The binder covered a broad surface of cyclopropane-fatty-acyl-phospholipid synthase from Pseudomonadota: an exposed strand, a neighbouring group of helices rich in aromatic side chains, and a loop near the end of the chain. A minibinder of 73 residues, it paired one of its own strands with the target's and laid its helices over the surrounding surface.

Target sequence: MFEHVGRPYFEAYFRKIGELLERDGVVLLHTIGRSGPPSVTNAWITKYIFPGGYIPALSEMTAAIEKAGLLINDVEILRFHYADTLKAWAERFAKHRAQFVESKGETFCRMWEIYLGMCEAAFRSSDLVVYQVQLSKAKDVVPGTRDYLYR

Starting binder: SKEELLRVIAQVRRKFRNAPELADEALERSPDAWLDVVLNLQSQAVVVQRNPETGRPRAIILDGRGREIAVRN

Computed backbone of the complex, before any changes:
Amino acid sequence: MFEHVGRPYFEAYFRKIGELLERDGVVLLHTIGRSGPPSVTNAWITKYIFPGGYIPALSEMTAAIEKAGLLINDVEILRFHYADTLKAWAERFAKHRAQFVESKGETFCRMWEIYLGMCEAAFRSSDLVVYQVQLSKAKDVVPGTRDYLYR
Amino acid sequence: SKEELLRVIAQVRRKFRNAPELADEALERSPDAWLDVVLNLQSQAVVVQRNPETGRPRAIILDGRGREIAVRN
């Protein structure tokens, strides 16, 4: 999650990636974002789900990616996937709760259950999505079709 | 090789689709390993490129602040 946000932060983030990425390398960015244009983060999301965090629109990330000189090969939008994942994680947590109580304590477990439920609800009923963005430095680094992703 | 690199890229993308399975695998190690998986899957970048010493793919994992949190060879 992008915790200390704004255009300069995204620019610094992708500049760092550009410094690490070699000519023949590929980056996969997996991040929470919003569907739709840039907007203020919902107050309750900022308060309970991502304290102090900023949830970018796709346009904000792509602007910073382009400024860093990186090419976007692929964007995949997982609209409900994270809500379904959070539900599955909550079920897994509940199944193994005794182990977590032993290692983390009852108060932590109650907070974590609430957090997972609140996050699922937010991703199911709001404009939150997950973006997977694949980046490279050159057009020919990966094949021209998406077939290699499914083999 | 390039084929190996492409397989790693595809594996990373599938990993996020199978996040419940990832949790099961991590929990076999410890509850803390499970929590680390959950927390780190909210935002990260994976840089996949050739390891200059071996010629094989290497993955560098960055958190949402751009800090390296893991390297897999």
């Amino acid at each position: 999650m992008f915790e200390h946000v704004g255009r300069p932060y995204f620019e610094a983030y992708f500049r760092k990636i550009g410094e690490l990425l070699e000519r023949d390398g590929v980056v996969l960015l997996h991040t929470i974002g919003r569907s739709g244009p840039p907007s203020v983060t919902n107050a309750w999301i900022t308060k309970y789900i991502f304290p102090g965090g900023y949830i970018p629109a796709l346009s904000e990330m792509t602007a910073a990616i382009e400024k860093a000189g990186l090419l976007i090969n692929d964007v995949e939008i997982l609209r409900f996937h994270y809500a379904d994942t959070l539900k599955a994680w909550a079920e897994r947590f509940a199944k193994h709760r005794a182990q977590f109580v032993e290692s983390k304590g009852e108060t932590f477990c109650r907070m974590w259950e609430i957090y997972l439920g609140m996050c699922e609800a937010a991703f199911r009923s709001s404009d939150l999505v997950v973006y997977q963005v694949q980046l490279s430095k050159a057009k020919d680094v990966v094949p021209g079709t998406r077939d290699y992703l499914y083999r | 090789s390039k084929e190996e690199l492409l397989r790693v890229i595809a594996q990373v993308r599938r990993k996020f689709r199978n996040a419940p399975e990832l949790a099961d695998e991590a929990l076999e190690r410890s509850p803390d390993a499970w929590l680390d998986v959950v927390l780190n899957l909210q935002s990260q970048a994976v840089v996949v490129q050739r390891n200059p010493e071996t010629g094989r793919p290497r993955a560098i994992i960055l958190d949402g602040r751009g800090r390296e949190i893991a390297v897999r060879n």

Nothing here was measured; every structure and outcome is a computed prediction. A script chose the substitutions, applying each set to the best binder so far, called the baseline.

## Design 1: Asp32Ala

Asp32, in the binder's third helix, formed a salt bridge with target Lys104. Binding with Asp32Ala was predicted to hold. Alanine made no lasting contact, suggesting that the bridge contributed little. The starting binder remained the baseline.

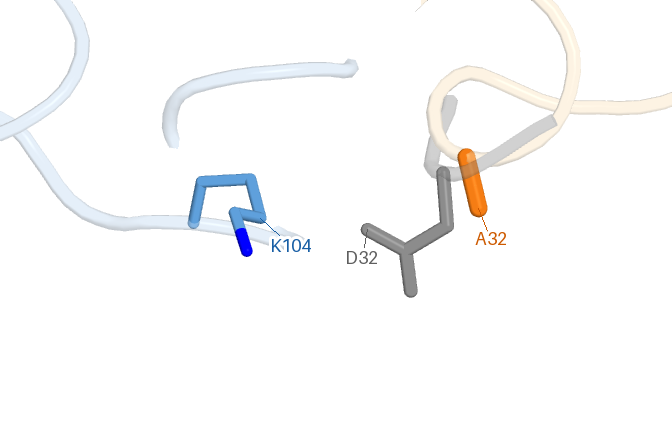
Asp32Ala beside target Lys104, with the old side chain gray, the new one orange and target residues blue. These views use one predicted model apiece and draw its polar contacts as dashes; the text counts only contacts that most of the models share.

## Design 2: Gln44Met

Gln44, in the binder's first strand, paired backbone to backbone with target His30. Predicted binding improved, and Gln44Met was carried forward. Methionine kept that hydrogen bond and added no contact of its own, so the local contacts do not explain the gain.

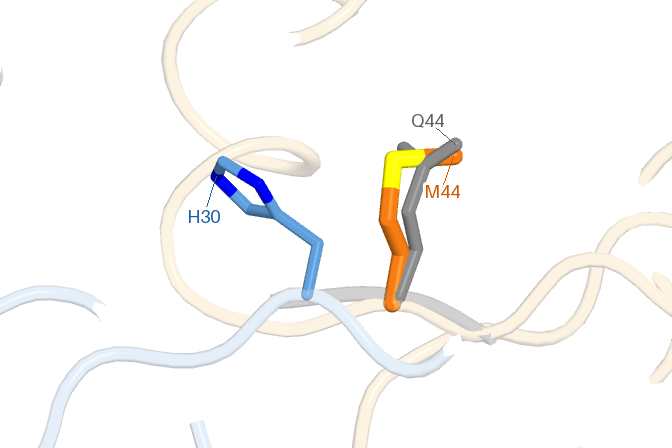
Gln44Met beside target His30.

## Design 3: Ile9Leu + Pro20Val + Arg65Gln

Ile9 in the binder's first helix touched target Val26, Pro20 in its second lay against target Thr85, Ala88 and Arg92, and its loop residue Arg65 formed a salt bridge with target Glu3. The trio appeared beneficial to predicted binding and joined the baseline.

Leucine additionally reached target Gln134, valine kept target Thr85 and Ala88, and glutamine traded the bridge for a backbone hydrogen bond to target Lys16. Replacing proline may have steadied the helix, but no single substitution can take the credit.

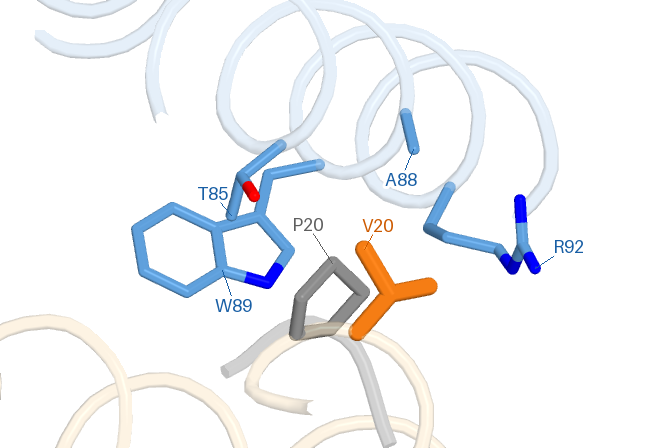
Pro20Val with target Thr85, Ala88, Trp89 and Arg92.

## Design 4: Phe16Ser + Val38Ile + Leu62Ile

The binder's Phe16 rested on target Leu28 and His30, its Val38 on target Trp89 and Trp112, and its Leu62 on target Leu20. Relative to the baseline, modelled binding deteriorated. Both isoleucines preserved the old contacts, while serine left target Leu28 and hydrogen-bonded to target Gln132. Losing a large nonpolar side chain from the first helix is one plausible cause.

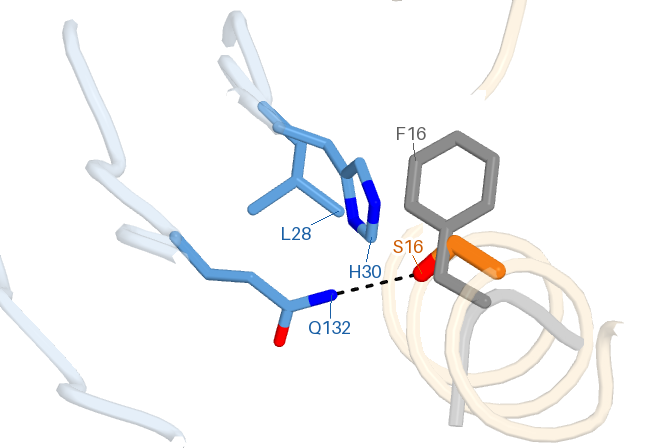
Phe16Ser with target Leu28, His30 and Gln132.

## Design 5: Ala10Arg

Ala10, in the binder's first helix, touched target Leu149. Computed binding with Ala10Arg stayed level, and the baseline stood. Arginine spread across target Tyr148, Leu149 and Arg151, hydrogen-bonding to the tyrosine's backbone. Binder Arg14 meanwhile lost its bond to target Arg151, perhaps cancelling the gain.

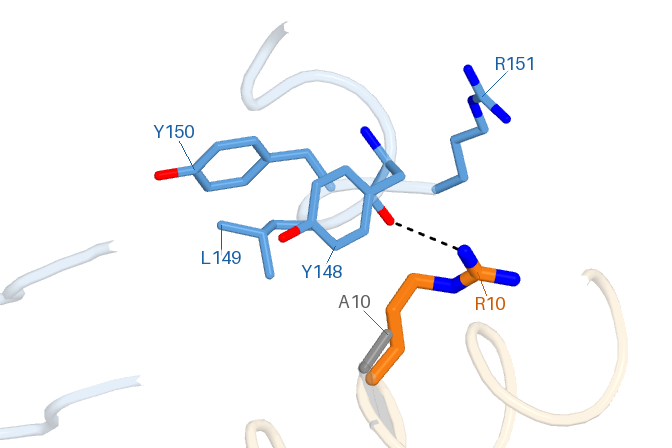
Ala10Arg with target residues Tyr148 to Arg151.

## Design 6: Ala19Lys

Ala19, in the binder's second helix, sat against target Trp89. With lysine there, predicted binding fell far below the baseline. The new side chain hydrogen-bonded to target His30 but gave up the tryptophan. A long, charged residue probably fits poorly where a methyl group had met an aromatic ring.

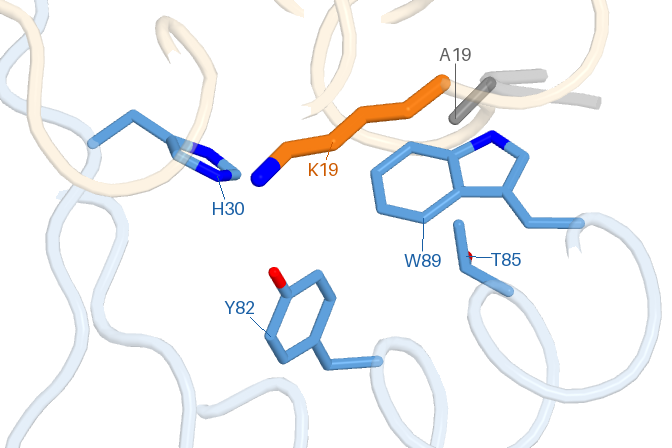
Ala19Lys with target His30, Tyr82, Thr85 and Trp89.

## Design 7: Lys15Arg + Trp34Phe + Gln42Phe

Binder Lys15 had no regular partner. In the third helix, Trp34 nestled among target Trp89, Phe93, Phe100 and Trp112, while binder Gln42 touched target Ile32 and Phe50 and hydrogen-bonded to target Tyr115. The set appeared inconsequential for predicted binding and was not kept.

Binder Phe42 added packing against target Leu86, Trp89, Tyr115 and Cys119, but binder Phe34 lost target Phe93 and Trp112, and the arginine stayed free. Gains and losses may have balanced.

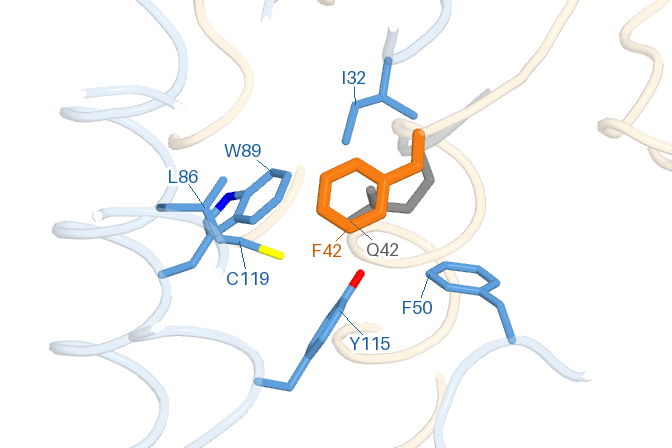
Gln42Phe with target Ile32, Phe50, Leu86, Trp89, Tyr115 and Cys119.

## Design 8: Lys2Glu + Ala23Leu + Val46Thr

The binder's Lys2 hydrogen-bonded to the backbone of target Asp140, its Ala23 touched target Trp89, and its Val46 paired with target Leu28. Against the baseline, computed binding deteriorated sharply. Glutamate lost the bond and only grazed the target loop, whereas the other two kept their contacts. Charge reversal near an aspartate, crowding at the tryptophan or a more polar strand could each be responsible.

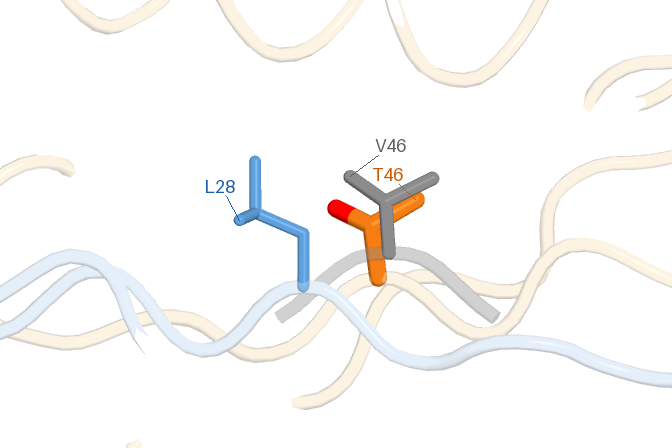
Val46Thr beside target Leu28.

## Design 9: Arg13Leu + Arg50Met + Ile60Pro

Arg13, in the binder's first helix, formed a salt bridge with target Glu76 and a hydrogen bond to the backbone of target Leu149. On the binder's strands, Arg50 brushed target Glu22 and Ile60 touched target Leu20. Binding with these substitutions was predicted to worsen greatly.

Leucine lost both polar links, methionine remained peripheral, and proline made no stable contact. The missing bridge may have mattered, as may proline, which lacks the backbone hydrogen that strands use for pairing.

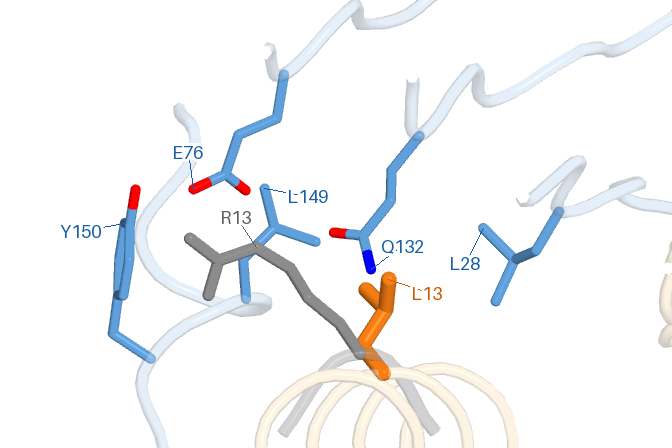
Arg13Leu with target Leu28, Glu76, Gln132, Leu149 and Tyr150.

## Design 10: Ala19Asn + Val47Leu + Leu62Met

Binder Ala19 touched target Trp89, and the binder's strand residues Val47 and Leu62 both met target Leu20, the valine also reaching target Val27. Predicted binding declined versus the baseline. Asparagine added target Thr85, leucine added target Leu21, and methionine shifted to target Tyr13 and Ile17. Contacts were lost elsewhere, so the longer side chains may have nudged the binder out of place.

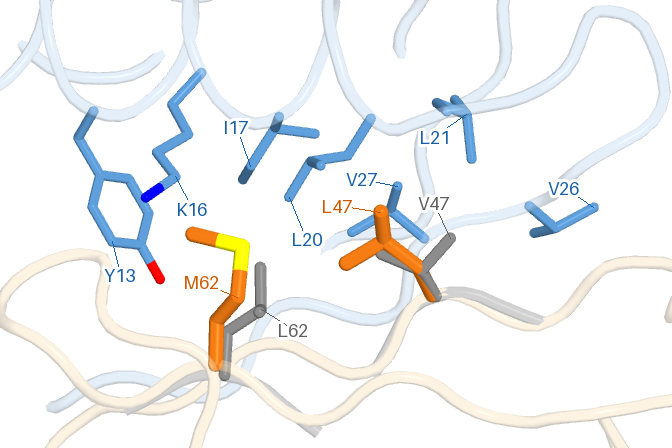
Val47Leu + Leu62Met with target residues including Tyr13, Ile17, Leu20, Leu21 and Val27.

## Design 11: Gln49Glu

Gln49, in the binder's first strand, hydrogen-bonded to the backbone of target Leu20 and Glu22. Gln49Glu appeared neutral for modelled binding, leaving the baseline in place. Glutamate lost both bonds and sat near the like charge of target Glu22, suggesting a forgiving position.

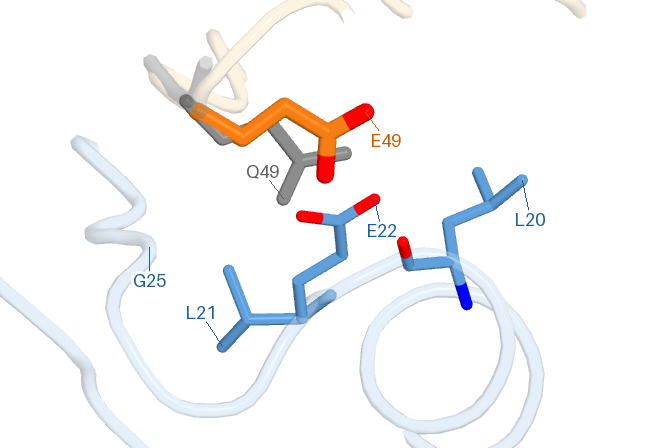
Gln49Glu with target Leu20, Leu21, Glu22 and Gly25.

## Design 12: Val47Trp

Val47, on the binder's pairing strand, lay against target Leu20 and Val27. Relative to the baseline, predicted binding dropped steeply. Tryptophan additionally reached target Ile17 and Leu21, but binder Ala45 lost target Leu29 and binder Ile60 lost target Leu20. The bulky ring probably pried its neighbours away.

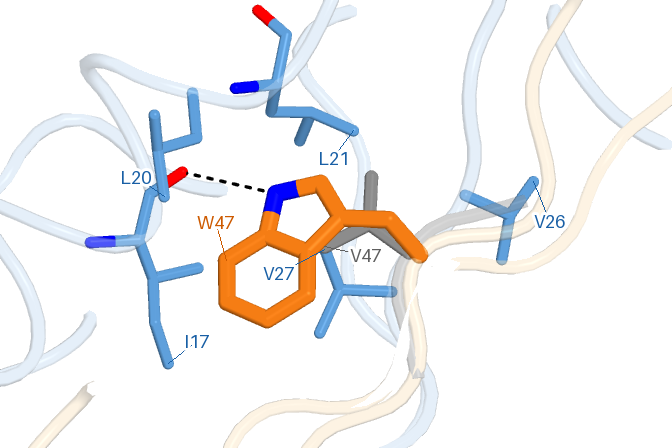
Val47Trp with target Ile17, Leu20, Leu21, Val26 and Val27.

## Design 13: Lys2Arg + Gln42Tyr + Gln49Leu

All three binder residues made hydrogen bonds: Lys2 to target Asp140, Gln42 to target Ile32 and Tyr115, and Gln49 to target Leu20 and Glu22. Binding with this set was predicted to worsen. Arginine kept its bond, but tyrosine lost the one to target Tyr115 and leucine lost both. Similar losses had been tolerated earlier, so the contacts offer no clear explanation.

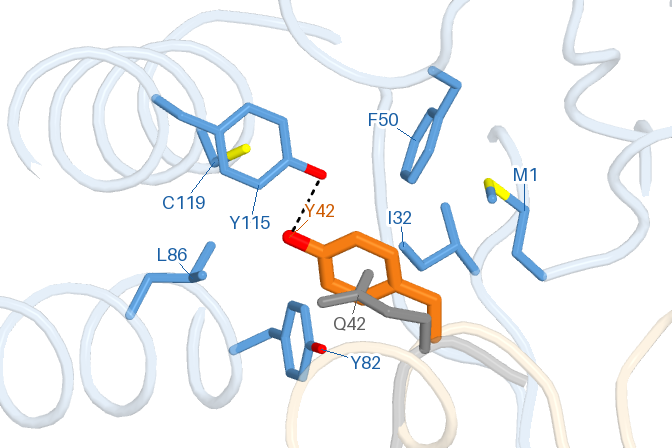
Gln42Tyr with target residues including Met1, Ile32, Phe50 and Tyr115.

## Design 14: Leu62Val

Leu62, in the binder's second strand, leaned on target Leu20. With valine, computed binding held steady, and the baseline was retained. Valine touched target Ile17 instead, while binder Glu68 picked up target Leu20, which may have compensated.

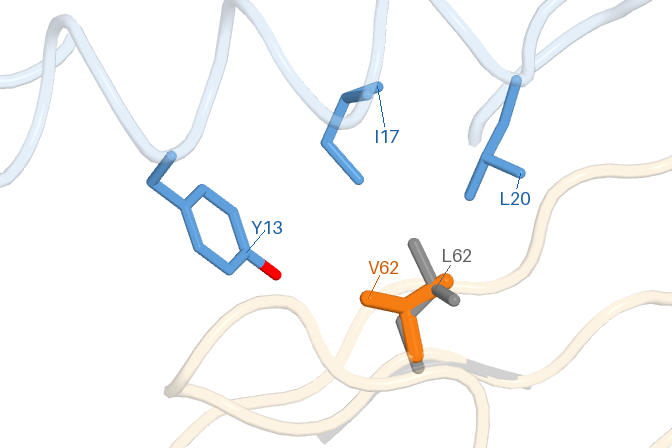
Leu62Val with target Tyr13, Ile17 and Leu20.

## Design 15: Arg13Gln + Pro31Thr + Val48Ala

The binder's Arg13 linked to target Glu76 and Leu149, its Pro31 touched target Gln99, Phe100 and Ser103, and its Val48 paired with target Val26. The combination appeared highly detrimental to predicted binding. Glutamine touched only target Leu28, while threonine hydrogen-bonded to target Ser103 and alanine kept the pairing. Suspicion again falls on the lost positive charge, though that change was not isolated.

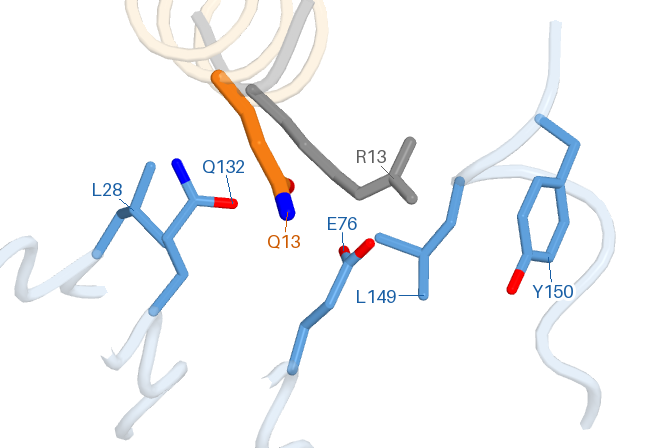
Arg13Gln with target Leu28, Glu76, Gln132, Leu149 and Tyr150.

## Design 16: Leu27Gln + Pro31Lys + Leu35Ile

The binder's Leu27, Pro31 and Leu35 clustered around target Phe100, with the first also touching target His96. Compared with the baseline, modelled binding weakened. Lysine kept the phenylalanine contact and hydrogen-bonded to target Gln99, but glutamine only skimmed the ring and isoleucine left it. Thinner nonpolar cover over this aromatic patch is a likely reason.

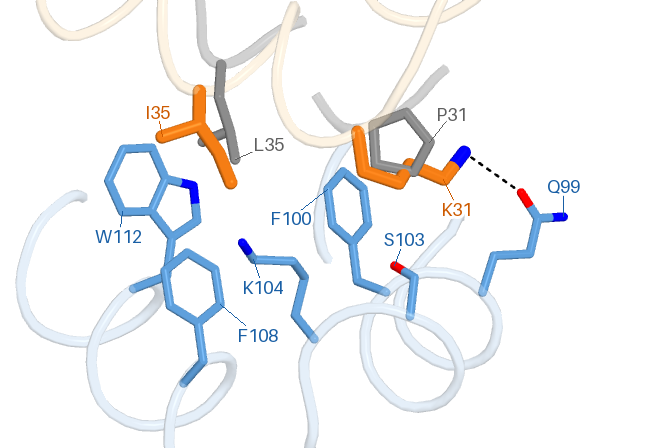
Pro31Lys + Leu35Ile with target Gln99, Phe100, Ser103, Lys104, Phe108 and Trp112.

## Design 17: Arg17Asn + Val20Tyr + Asp63Leu

Binder Arg17 made a second salt bridge to target Glu76, binder Val20 touched target Thr85 and Ala88, and binder Asp63 grazed target Tyr13. Predicted binding with these substitutions worsened markedly. Asparagine traded the bridge for contact with target Leu78, tyrosine kept only target Ala88, and leucine met target His30. The broken bridge may be to blame, although tyrosine's bulk or a shifted loop could also contribute.

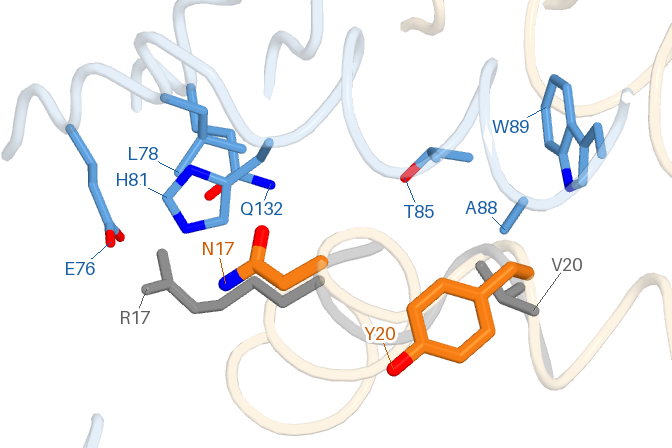
Arg17Asn + Val20Tyr with target residues including Glu76, Leu78, His81, Thr85 and Ala88.

## Design 18: Arg13Lys + Phe16Met + Gln49Met

The binder's Arg13 bridged to target Glu76, its Phe16 covered target Leu28 and His30, and its Gln49 bonded to target Leu20 and Glu22. Predicted binding held steady versus the baseline, so the set was not adopted. Lysine preserved the bridge and took over target Leu28, binder Met16 kept target His30, and binder Met49 swapped hydrogen bonds for packing. Conserving charge and nonpolar bulk in the first helix was apparently enough.

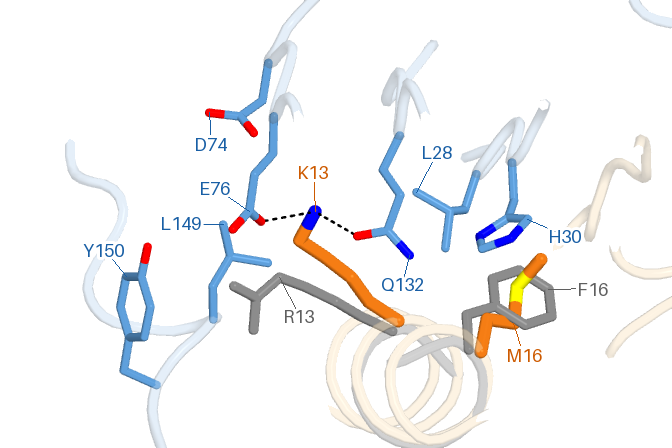
Arg13Lys + Phe16Met with target residues including Leu28, His30, Glu76, Gln132 and Leu149.

## What this target wants

The best binder was design 3, carrying Ile9Leu + Pro20Val + Gln44Met + Arg65Gln, and it was predicted to bind far better than the start.

Final binder: SKEELLRVLAQVRRKFRNAVELADEALERSPDAWLDVVLNLQSMAVVVQRNPETGRPRAIILDGQGREIAVRN

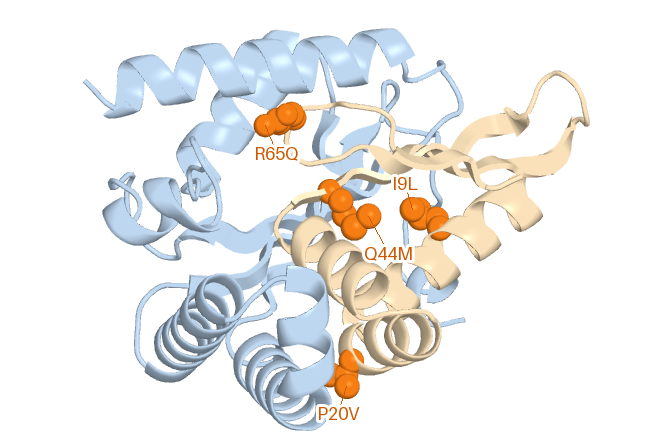
The final complex, with the target pale blue, the binder pale orange and side chains that differ from the start as orange spheres.

The predictions favor a binder strand whose positions 44, 46 and 48 pair with the backbone of target His30, Leu28 and Val26, with methionine preferred to glutamine at 44 and a compact valine at 47. They also favor positive charges at binder positions 13 and 17, facing target Glu76, and a large nonpolar residue at 16, though that evidence comes from combined substitutions. Binder Leu9, Val20 and Gln65 are supported only as a group.

Over the target's aromatic helices, the preferred binder keeps a small Ala19 against target Trp89 and nonpolar residues at 27, 34 and 35 around target Phe100. Binder positions 10, 32, 49 and 62 each tolerated a single substitution without predicted gain. The predictions argue most directly against lysine at 19 and tryptophan at 47, and more tentatively against proline in a strand or removing either salt bridge to target Glu76.